# A minibinder at the surface of the ISBma1 transposase

Our target is the ISBma1 transposase from Pseudomonadota, possibly just one domain of it: MERVEWPQGEERTLSLYLKPVSKVMYCEQCGARCQQIHETTVRRVRDLPLFEYRVVLHVPRRRVWCEHCGGPRLEKLAWLGRYQRVTERFAKACEKLLQAASVQAVAAFYELGWHTVKSIDKMRLRARVAEPDWSTIRYLAMDEFALHKGHRYATVVVDPIGRQVLWVGPGRSRETARAFFEQLPEGVAERIEAVAIDMTTAYELEIKEQCPQAEIVFDLYHVVAKYGREVIDRVRVELTL

Our starting binder has 65 residues in three helices: MANLETDEEAEEIIKELAKRKGLTEEEALKRLLFQAQVMAFGSDDPYLLSYIEQIARLYEKVISR

The first helix lies against the target's Met1, Trp6 and Leu16. It joins the second around a target loop carrying Leu48, Leu50 and Phe51, while the third helix and the binder's amino terminus meet the target's Trp79 and Arg89. Every structure and binding effect here is a computed prediction, not a laboratory measurement. Each candidate is made from the current lead and compared with it.

## Around the target's Phe51 loop

We begin with asparagine in place of Leu17, tryptophan in place of Arg20, asparagine in place of Gln35 and glycine in place of Phe41. Computed against the starting binder, the outcome is strongly negative for binding. The original residues touch the target's Trp6, Phe51, Tyr53 and Lys96. The candidate has no reliable placement, so we cannot trace the loss to one replacement.

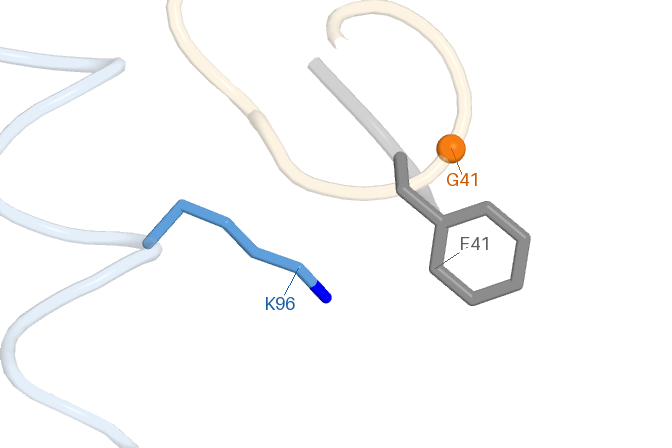
Glycine in place of Phe41 near the target's Lys96, overlaid on the earlier pose, with the old side chain gray, the new orange and target residues blue. In every panel, a dashed line is a polar contact in that particular model; a bond that most other predictions lack is treated as absent in the text.

Next come valine in place of Leu4 and serine in place of Leu23. Predicted affinity is badly compromised, and the pose is uncertain. Leu4 rests on the target's Trp79 and Arg89, and Leu23 on its Phe51. Both replacements are shorter and may fail to reach those partners.

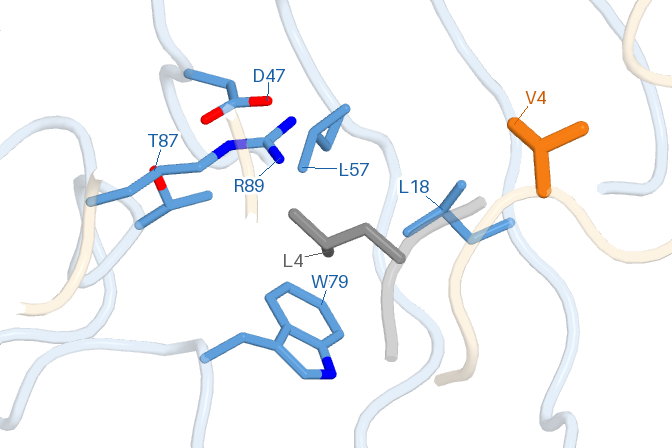
Valine in place of Leu4, overlaid on the earlier pose near the target's Trp79 and Arg89.

Alanine in place of Leu32 leaves the binder holding the target more tightly, the prediction says. Leucine lies against the target's Leu50 and Phe51, which alanine only grazes. But the binder's Leu17 and Gln35 now reach Leu50, and its Asp45 escapes the like charge of the target's Glu88. A smaller side chain may let its neighbors settle closer. This becomes the current lead.

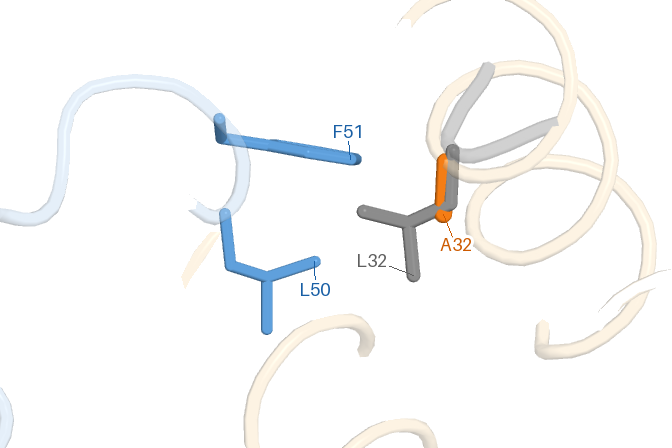
Alanine in place of Leu32 beside the target's Leu50 and Phe51, with the old binder overlaid on the new pose.

## Along the second helix

Now take alanine in place of Lys30, phenylalanine in place of Met39, threonine in place of Phe41 and alanine in place of Tyr47. The computed outcome is negative for binding, and the binder shifts. Ala30 finds the target's Tyr221, Phe39 keeps methionine's partners, and Thr41 hydrogen-bonds to the backbone of the target's Val165. Ala47, however, gives up tyrosine's contacts with the target's Ala78 and Trp79, which may outweigh those gains.

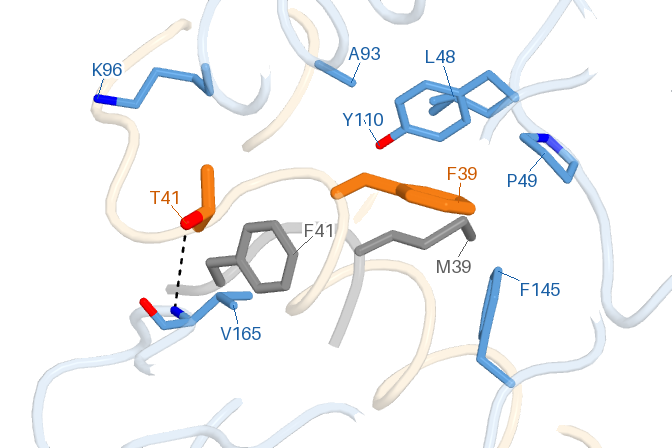
Threonine in place of Phe41 and phenylalanine in place of Met39, with the target's Pro49, Lys96, Tyr110 and Val165.

With tyrosine in place of Ala28, predicted affinity falls sharply. Alanine just brushes the target's Phe51, and the candidate finds no dependable pose. I infer that a large ring has no room here.

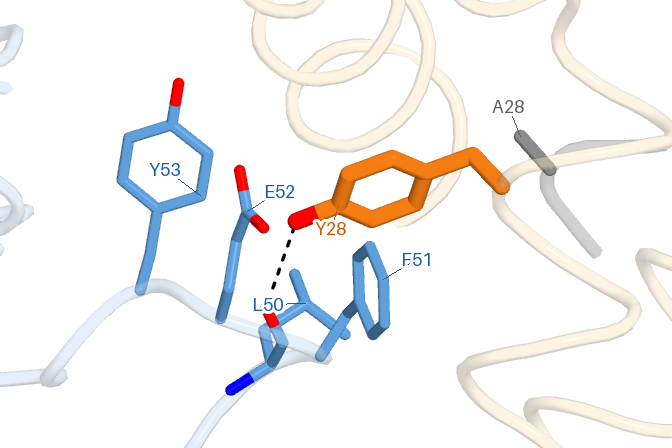
Tyrosine in place of Ala28 near the target's Leu50, Phe51, Glu52 and Tyr53.

Glutamine in place of Ile13, leucine in place of Phe34, proline in place of Ala40 and glutamate in place of Asp45 are expected to leave binding much weaker. No trustworthy pose emerges. Ile13 sits among the target's nonpolar Met1, Val4, Trp6 and Leu16, an awkward home for an amide. Phe34 covers the target's Met142, Ile197 and Leu220, and proline can disrupt a helix, so we have several suspects.

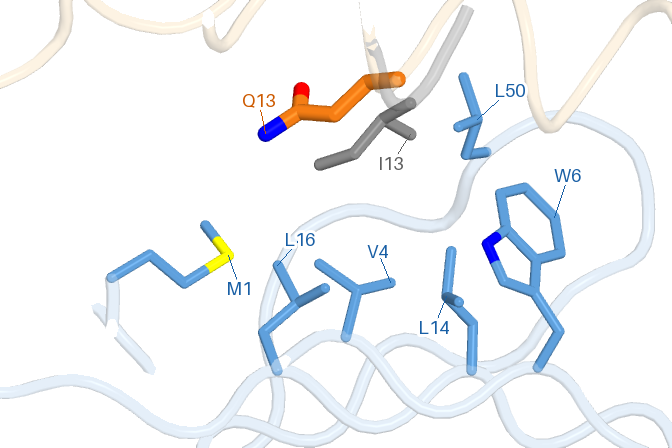
Glutamine in place of Ile13, overlaid on the earlier pose among the target's Met1, Val4, Trp6 and Leu16.

For leucine in place of Gln37 with asparagine in place of Leu48, the computed outcome is strongly unfavorable. Position 37 trades a hydrogen bond to the backbone of the target's Tyr221 for contact with its Tyr227 and Gly228. Asn48 bonds to the backbone of the target's Arg89 but loses the target's own Leu48, and the binder's Glu5 loses its salt bridge to Arg89. The new contacts apparently fail to compensate.

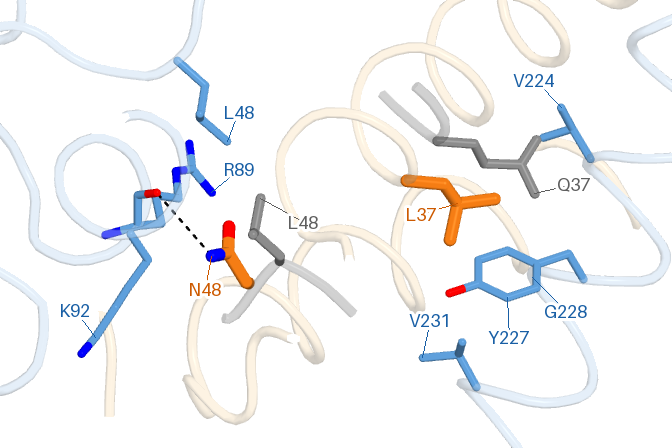
Asparagine in place of Leu48 and leucine in place of Gln37, with the target's Leu48, Arg89, Tyr227 and Gly228.

## The Trp79 and Leu220 patches

Consider isoleucine in place of Leu4, tyrosine in place of Phe34, tryptophan in place of Tyr47 and aspartate in place of Glu53. Predicted affinity is improved. Ile4 keeps the target's Trp79 and Arg89 and adds its Leu18, Leu57 and Thr87. Tyr34 stays on the target's Leu220 and hydrogen-bonds to its Asp143, something phenylalanine's ring cannot do. Trp47 loses a backbone hydrogen bond but spreads across the target's Ala78, Trp79, Glu88 and Arg89. Asp53 forms a salt bridge with the target's Arg236, where glutamate had no lasting partner. We cannot divide the credit, and all four enter the current lead.

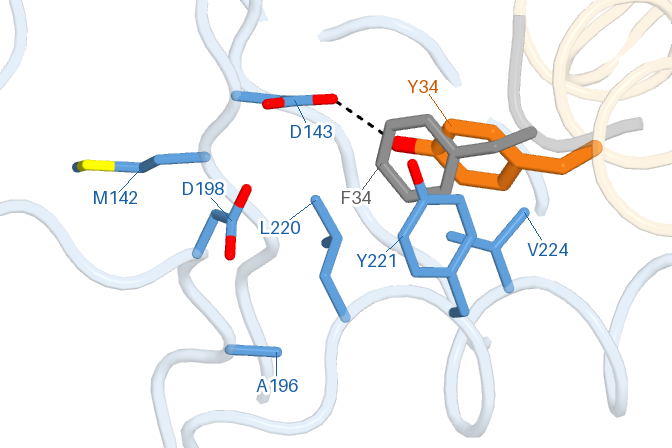
Tyrosine in place of Phe34 among the target's Met142, Asp143, Leu220 and Tyr221.

Aspartate in place of Leu23, glutamine in place of Tyr34, leucine in place of Ala40 and leucine in place of Glu60 probably loosen binding greatly, going by the prediction. The pose is unresolved. The candidate removes a nonpolar partner of the target's Phe51, the ring on its Leu220 and a salt bridge to its Arg236, and any of these could matter.

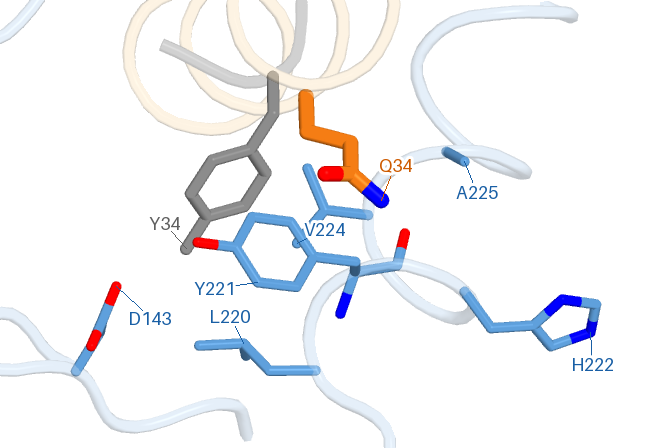
Glutamine in place of Tyr34, overlaid on the earlier pose near the target's Asp143, Leu220 and Tyr221.

Then we have glycine in place of Leu17, asparagine in place of Lys21, lysine in place of Arg57 and aspartate in place of Glu60. The computed effect on binding is heavily negative. Glycine scarcely meets the target's Trp6, Phe51 and Tyr53, which leucine covers, and it also favors helices less. Asn21 gains a hydrogen bond to Tyr53, but the salt bridges to the target's Glu52 and Arg236 both go, and the binder moves.

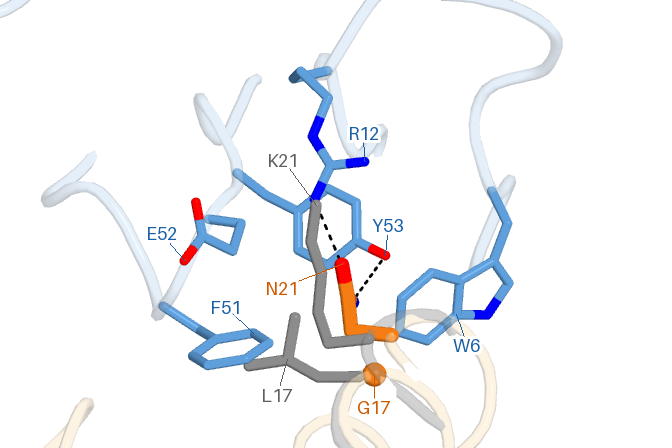
Asparagine in place of Lys21 and glycine in place of Leu17 near the target's Trp6, Phe51, Glu52 and Tyr53, with the old binder overlaid on the new pose.

With glutamate in place of Trp47, modelled affinity is compromised. The broad contact with the target's Ala78, Trp79, Glu88 and Arg89 shrinks to a glancing touch on Arg89. Even beside an arginine, a negative charge seems a poor substitute for an aromatic surface.

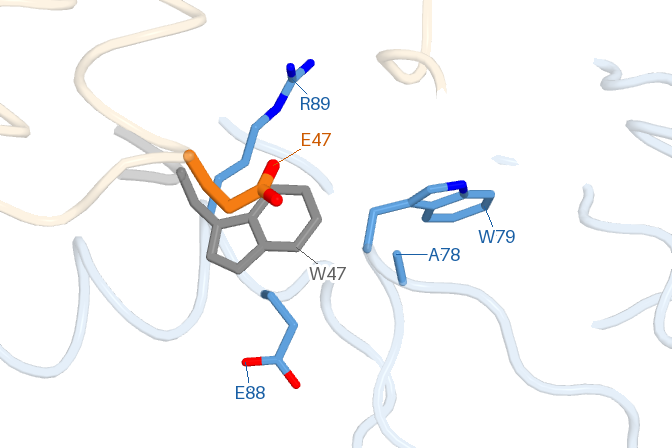
Glutamate in place of Trp47 beside the target's Ala78, Trp79, Glu88 and Arg89.

## The binder's loops and first helix

Tyrosine in place of Glu5 and valine in place of Phe41 are predicted to tighten binding. Position 5 exchanges its salt bridge with the target's Arg89 for packing on the target's Met1 and Leu16. Val41 keeps the backbone hydrogen bond to the target's Lys96 and still touches its Val158 and Arg163, though it covers less than phenylalanine. The new nonpolar contact at position 5 may explain the gain, but neither replacement is tested alone. Both join the current lead.

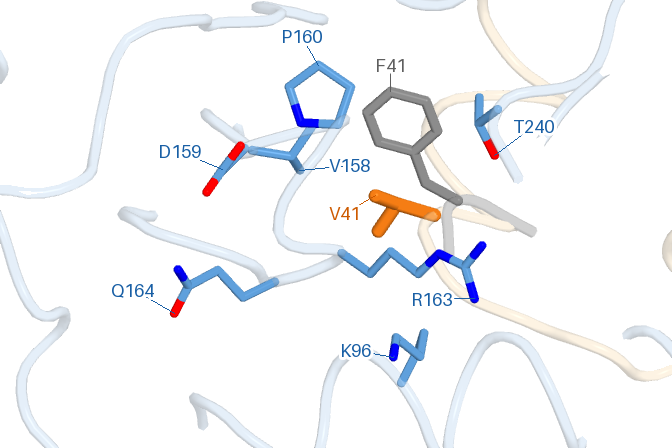
Valine in place of Phe41 near the target's Lys96, Val158 and Arg163.

Computed against that lead, aspartate in place of Glu16 is about flat for binding. Both acids touch the target's Trp6. Aspartate adds a hydrogen bond to it, while the binder's Lys21 slips off the target's Tyr53. An extra hydrogen bond need not bring a net gain, and we keep glutamate.

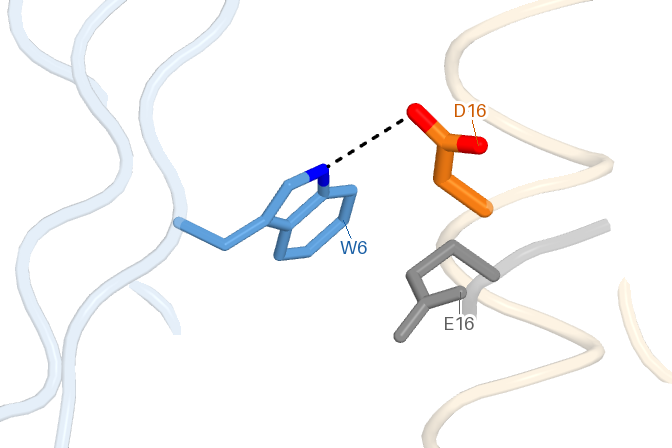
Aspartate in place of Glu16 beside the target's Trp6.

With aspartate in place of Arg20 and tyrosine in place of Trp47, predicted affinity drops steeply. Arginine lies on the target's Trp6 and bonds to the backbone of its Pro7, and aspartate swaps both for a hydrogen bond to the target's Tyr53. Tyr47 retains tryptophan's partners, so I suspect position 20, though this pair cannot prove it.

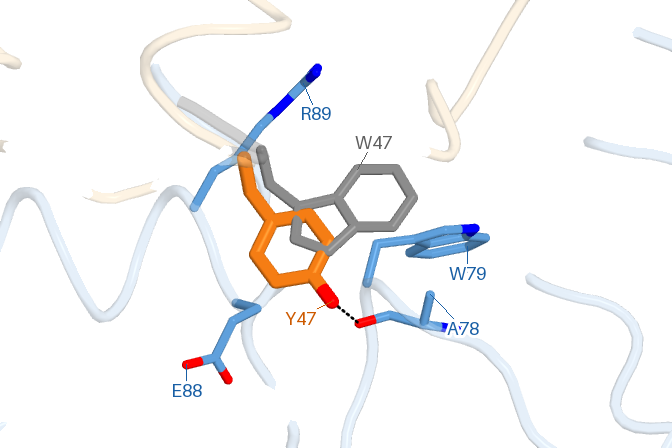
Tyrosine in place of Trp47 with the target's Ala78, Trp79, Glu88 and Arg89.

Glutamate in place of both Lys21 and Leu23 is expected to leave a far looser complex. The salt bridge to the target's Glu52 becomes an encounter between like charges, and position 23 nearly lets go of the target's Phe51. The binder shifts, drawing its Tyr34 away from the target's Asp143 and Leu220. Repulsion and lost packing plausibly both contribute.

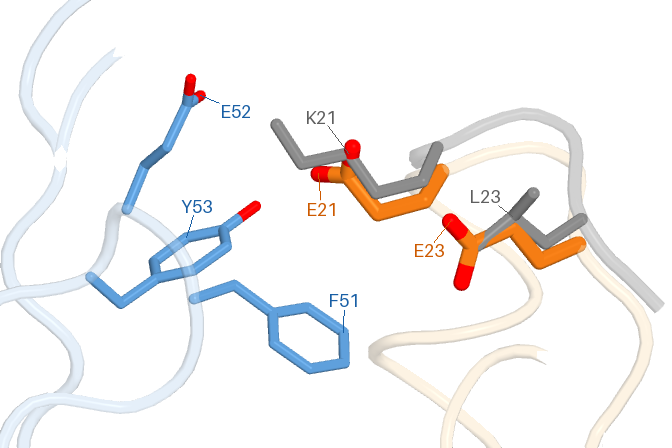
Glutamate in place of Lys21 and Leu23 beside the target's Phe51, Glu52 and Tyr53.

For histidine in place of Tyr5 with serine in place of Ala28, the computed result is strongly adverse to binding. The smaller, more polar histidine only skims the target's Met1 and Leu16, where tyrosine packs. Serine, like alanine, hardly touches the target's Phe51, so the contacts point toward position 5 without clearing position 28.

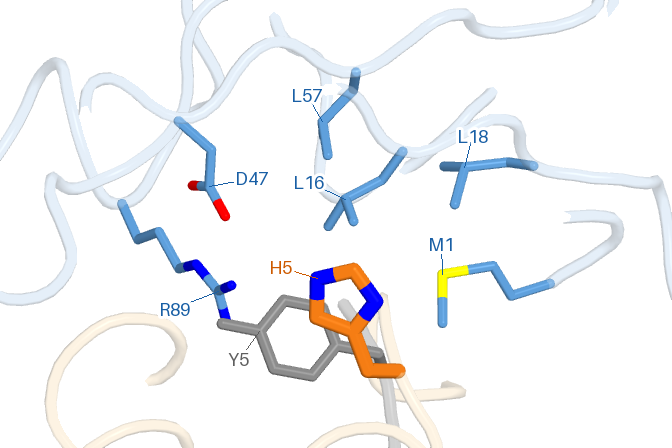
Histidine in place of Tyr5 near the target's Met1, Leu16 and Arg89.

## Around the target's Lys96

Take aspartate in place of Glu9, asparagine in place of Arg20, glutamate in place of Met39 and isoleucine in place of Val41. Predicted affinity is reduced. Asp9 preserves the contacts with the target's Met1, but Asn20 largely leaves the target's Trp6 and loses its Pro7. Glu39 keeps the target's Pro49 without methionine's reach to the target's Leu48 and Tyr110, and position 41 loses its backbone hydrogen bond to the target's Lys96. Several modest losses may be adding up.

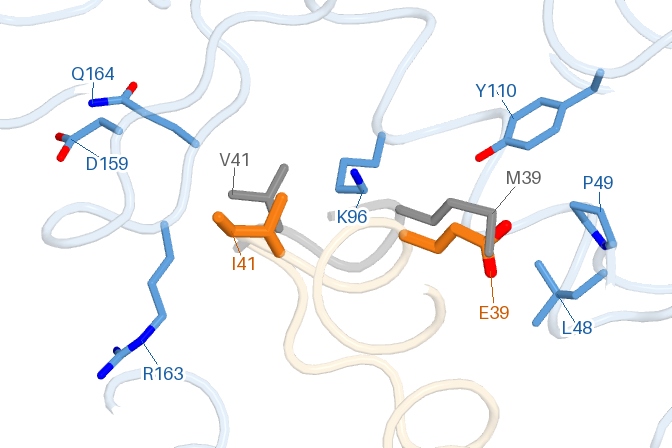
Isoleucine in place of Val41 and glutamate in place of Met39, with the target's Leu48, Pro49, Lys96 and Tyr110.

Asparagine in place of Gln37 and aspartate in place of Gly42 leave binding about as tight as before, by prediction. The shorter amide loses the target's Leu220, while Asp42 makes a salt bridge with the target's Lys96, which glycine only approaches. The effects may cancel, or both may be small. The current lead stands.

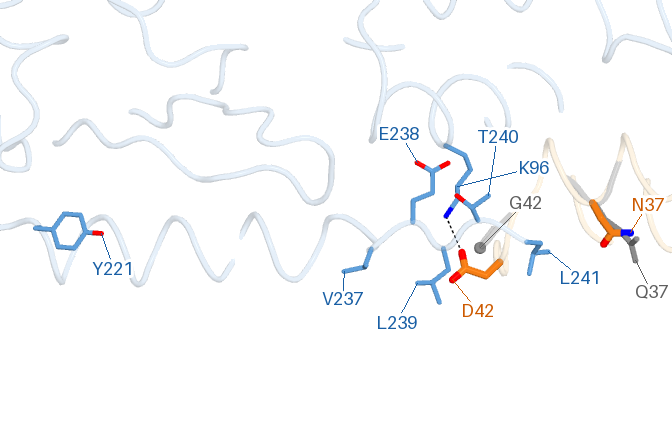
Asparagine in place of Gln37 and aspartate in place of Gly42, with the target's Lys96 and Tyr221.

## What this surface asks of a binder

The best design carries Ile4, Tyr5, Ala32, Tyr34, Val41, Trp47 and Asp53. It has a confidently modelled interface and is predicted to bind far better than the start.

Here is its sequence: MANIYTDEEAEEIIKELAKRKGLTEEEALKRALYQAQVMAVGSDDPWLLSYIDQIARLYEKVISR

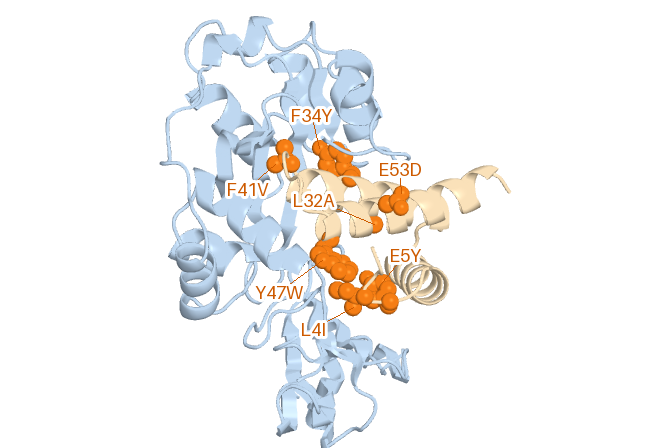
The final complex, with the target pale blue, the binder pale orange and side chains that differ from the start as orange spheres.

The predictions favor nonpolar cover for the target's Trp6 and Phe51 region, supplied by the binder's Ile13, Leu17 and Leu23. Beside these sit long, positive side chains, Arg20 on Trp6 and Lys21 paired with the target's Glu52. Alanine is preferred to leucine at binder position 32 and to tyrosine at 28.

Elsewhere, the favored binder has Ile4 and an aromatic residue at 47 against the target's Trp79 and Arg89, Tyr5 on its Met1 and Leu16, and Met39 and Leu48 against the target's Leu48. Tyr34 offers both a ring and a hydroxyl to the target's partly polar surface around Asp143 and Leu220. Val41 holds a backbone hydrogen bond to the target's Lys96, and Asp53 pairs with its Arg236. Most of these preferences come from grouped replacements, so they are less certain than those at 28, 32 and 47.

The predictions argue against bulk at binder position 28, an acid at 47 or facing the target's Glu52, and short or polar replacements for the side chains that cover the target's nonpolar patches.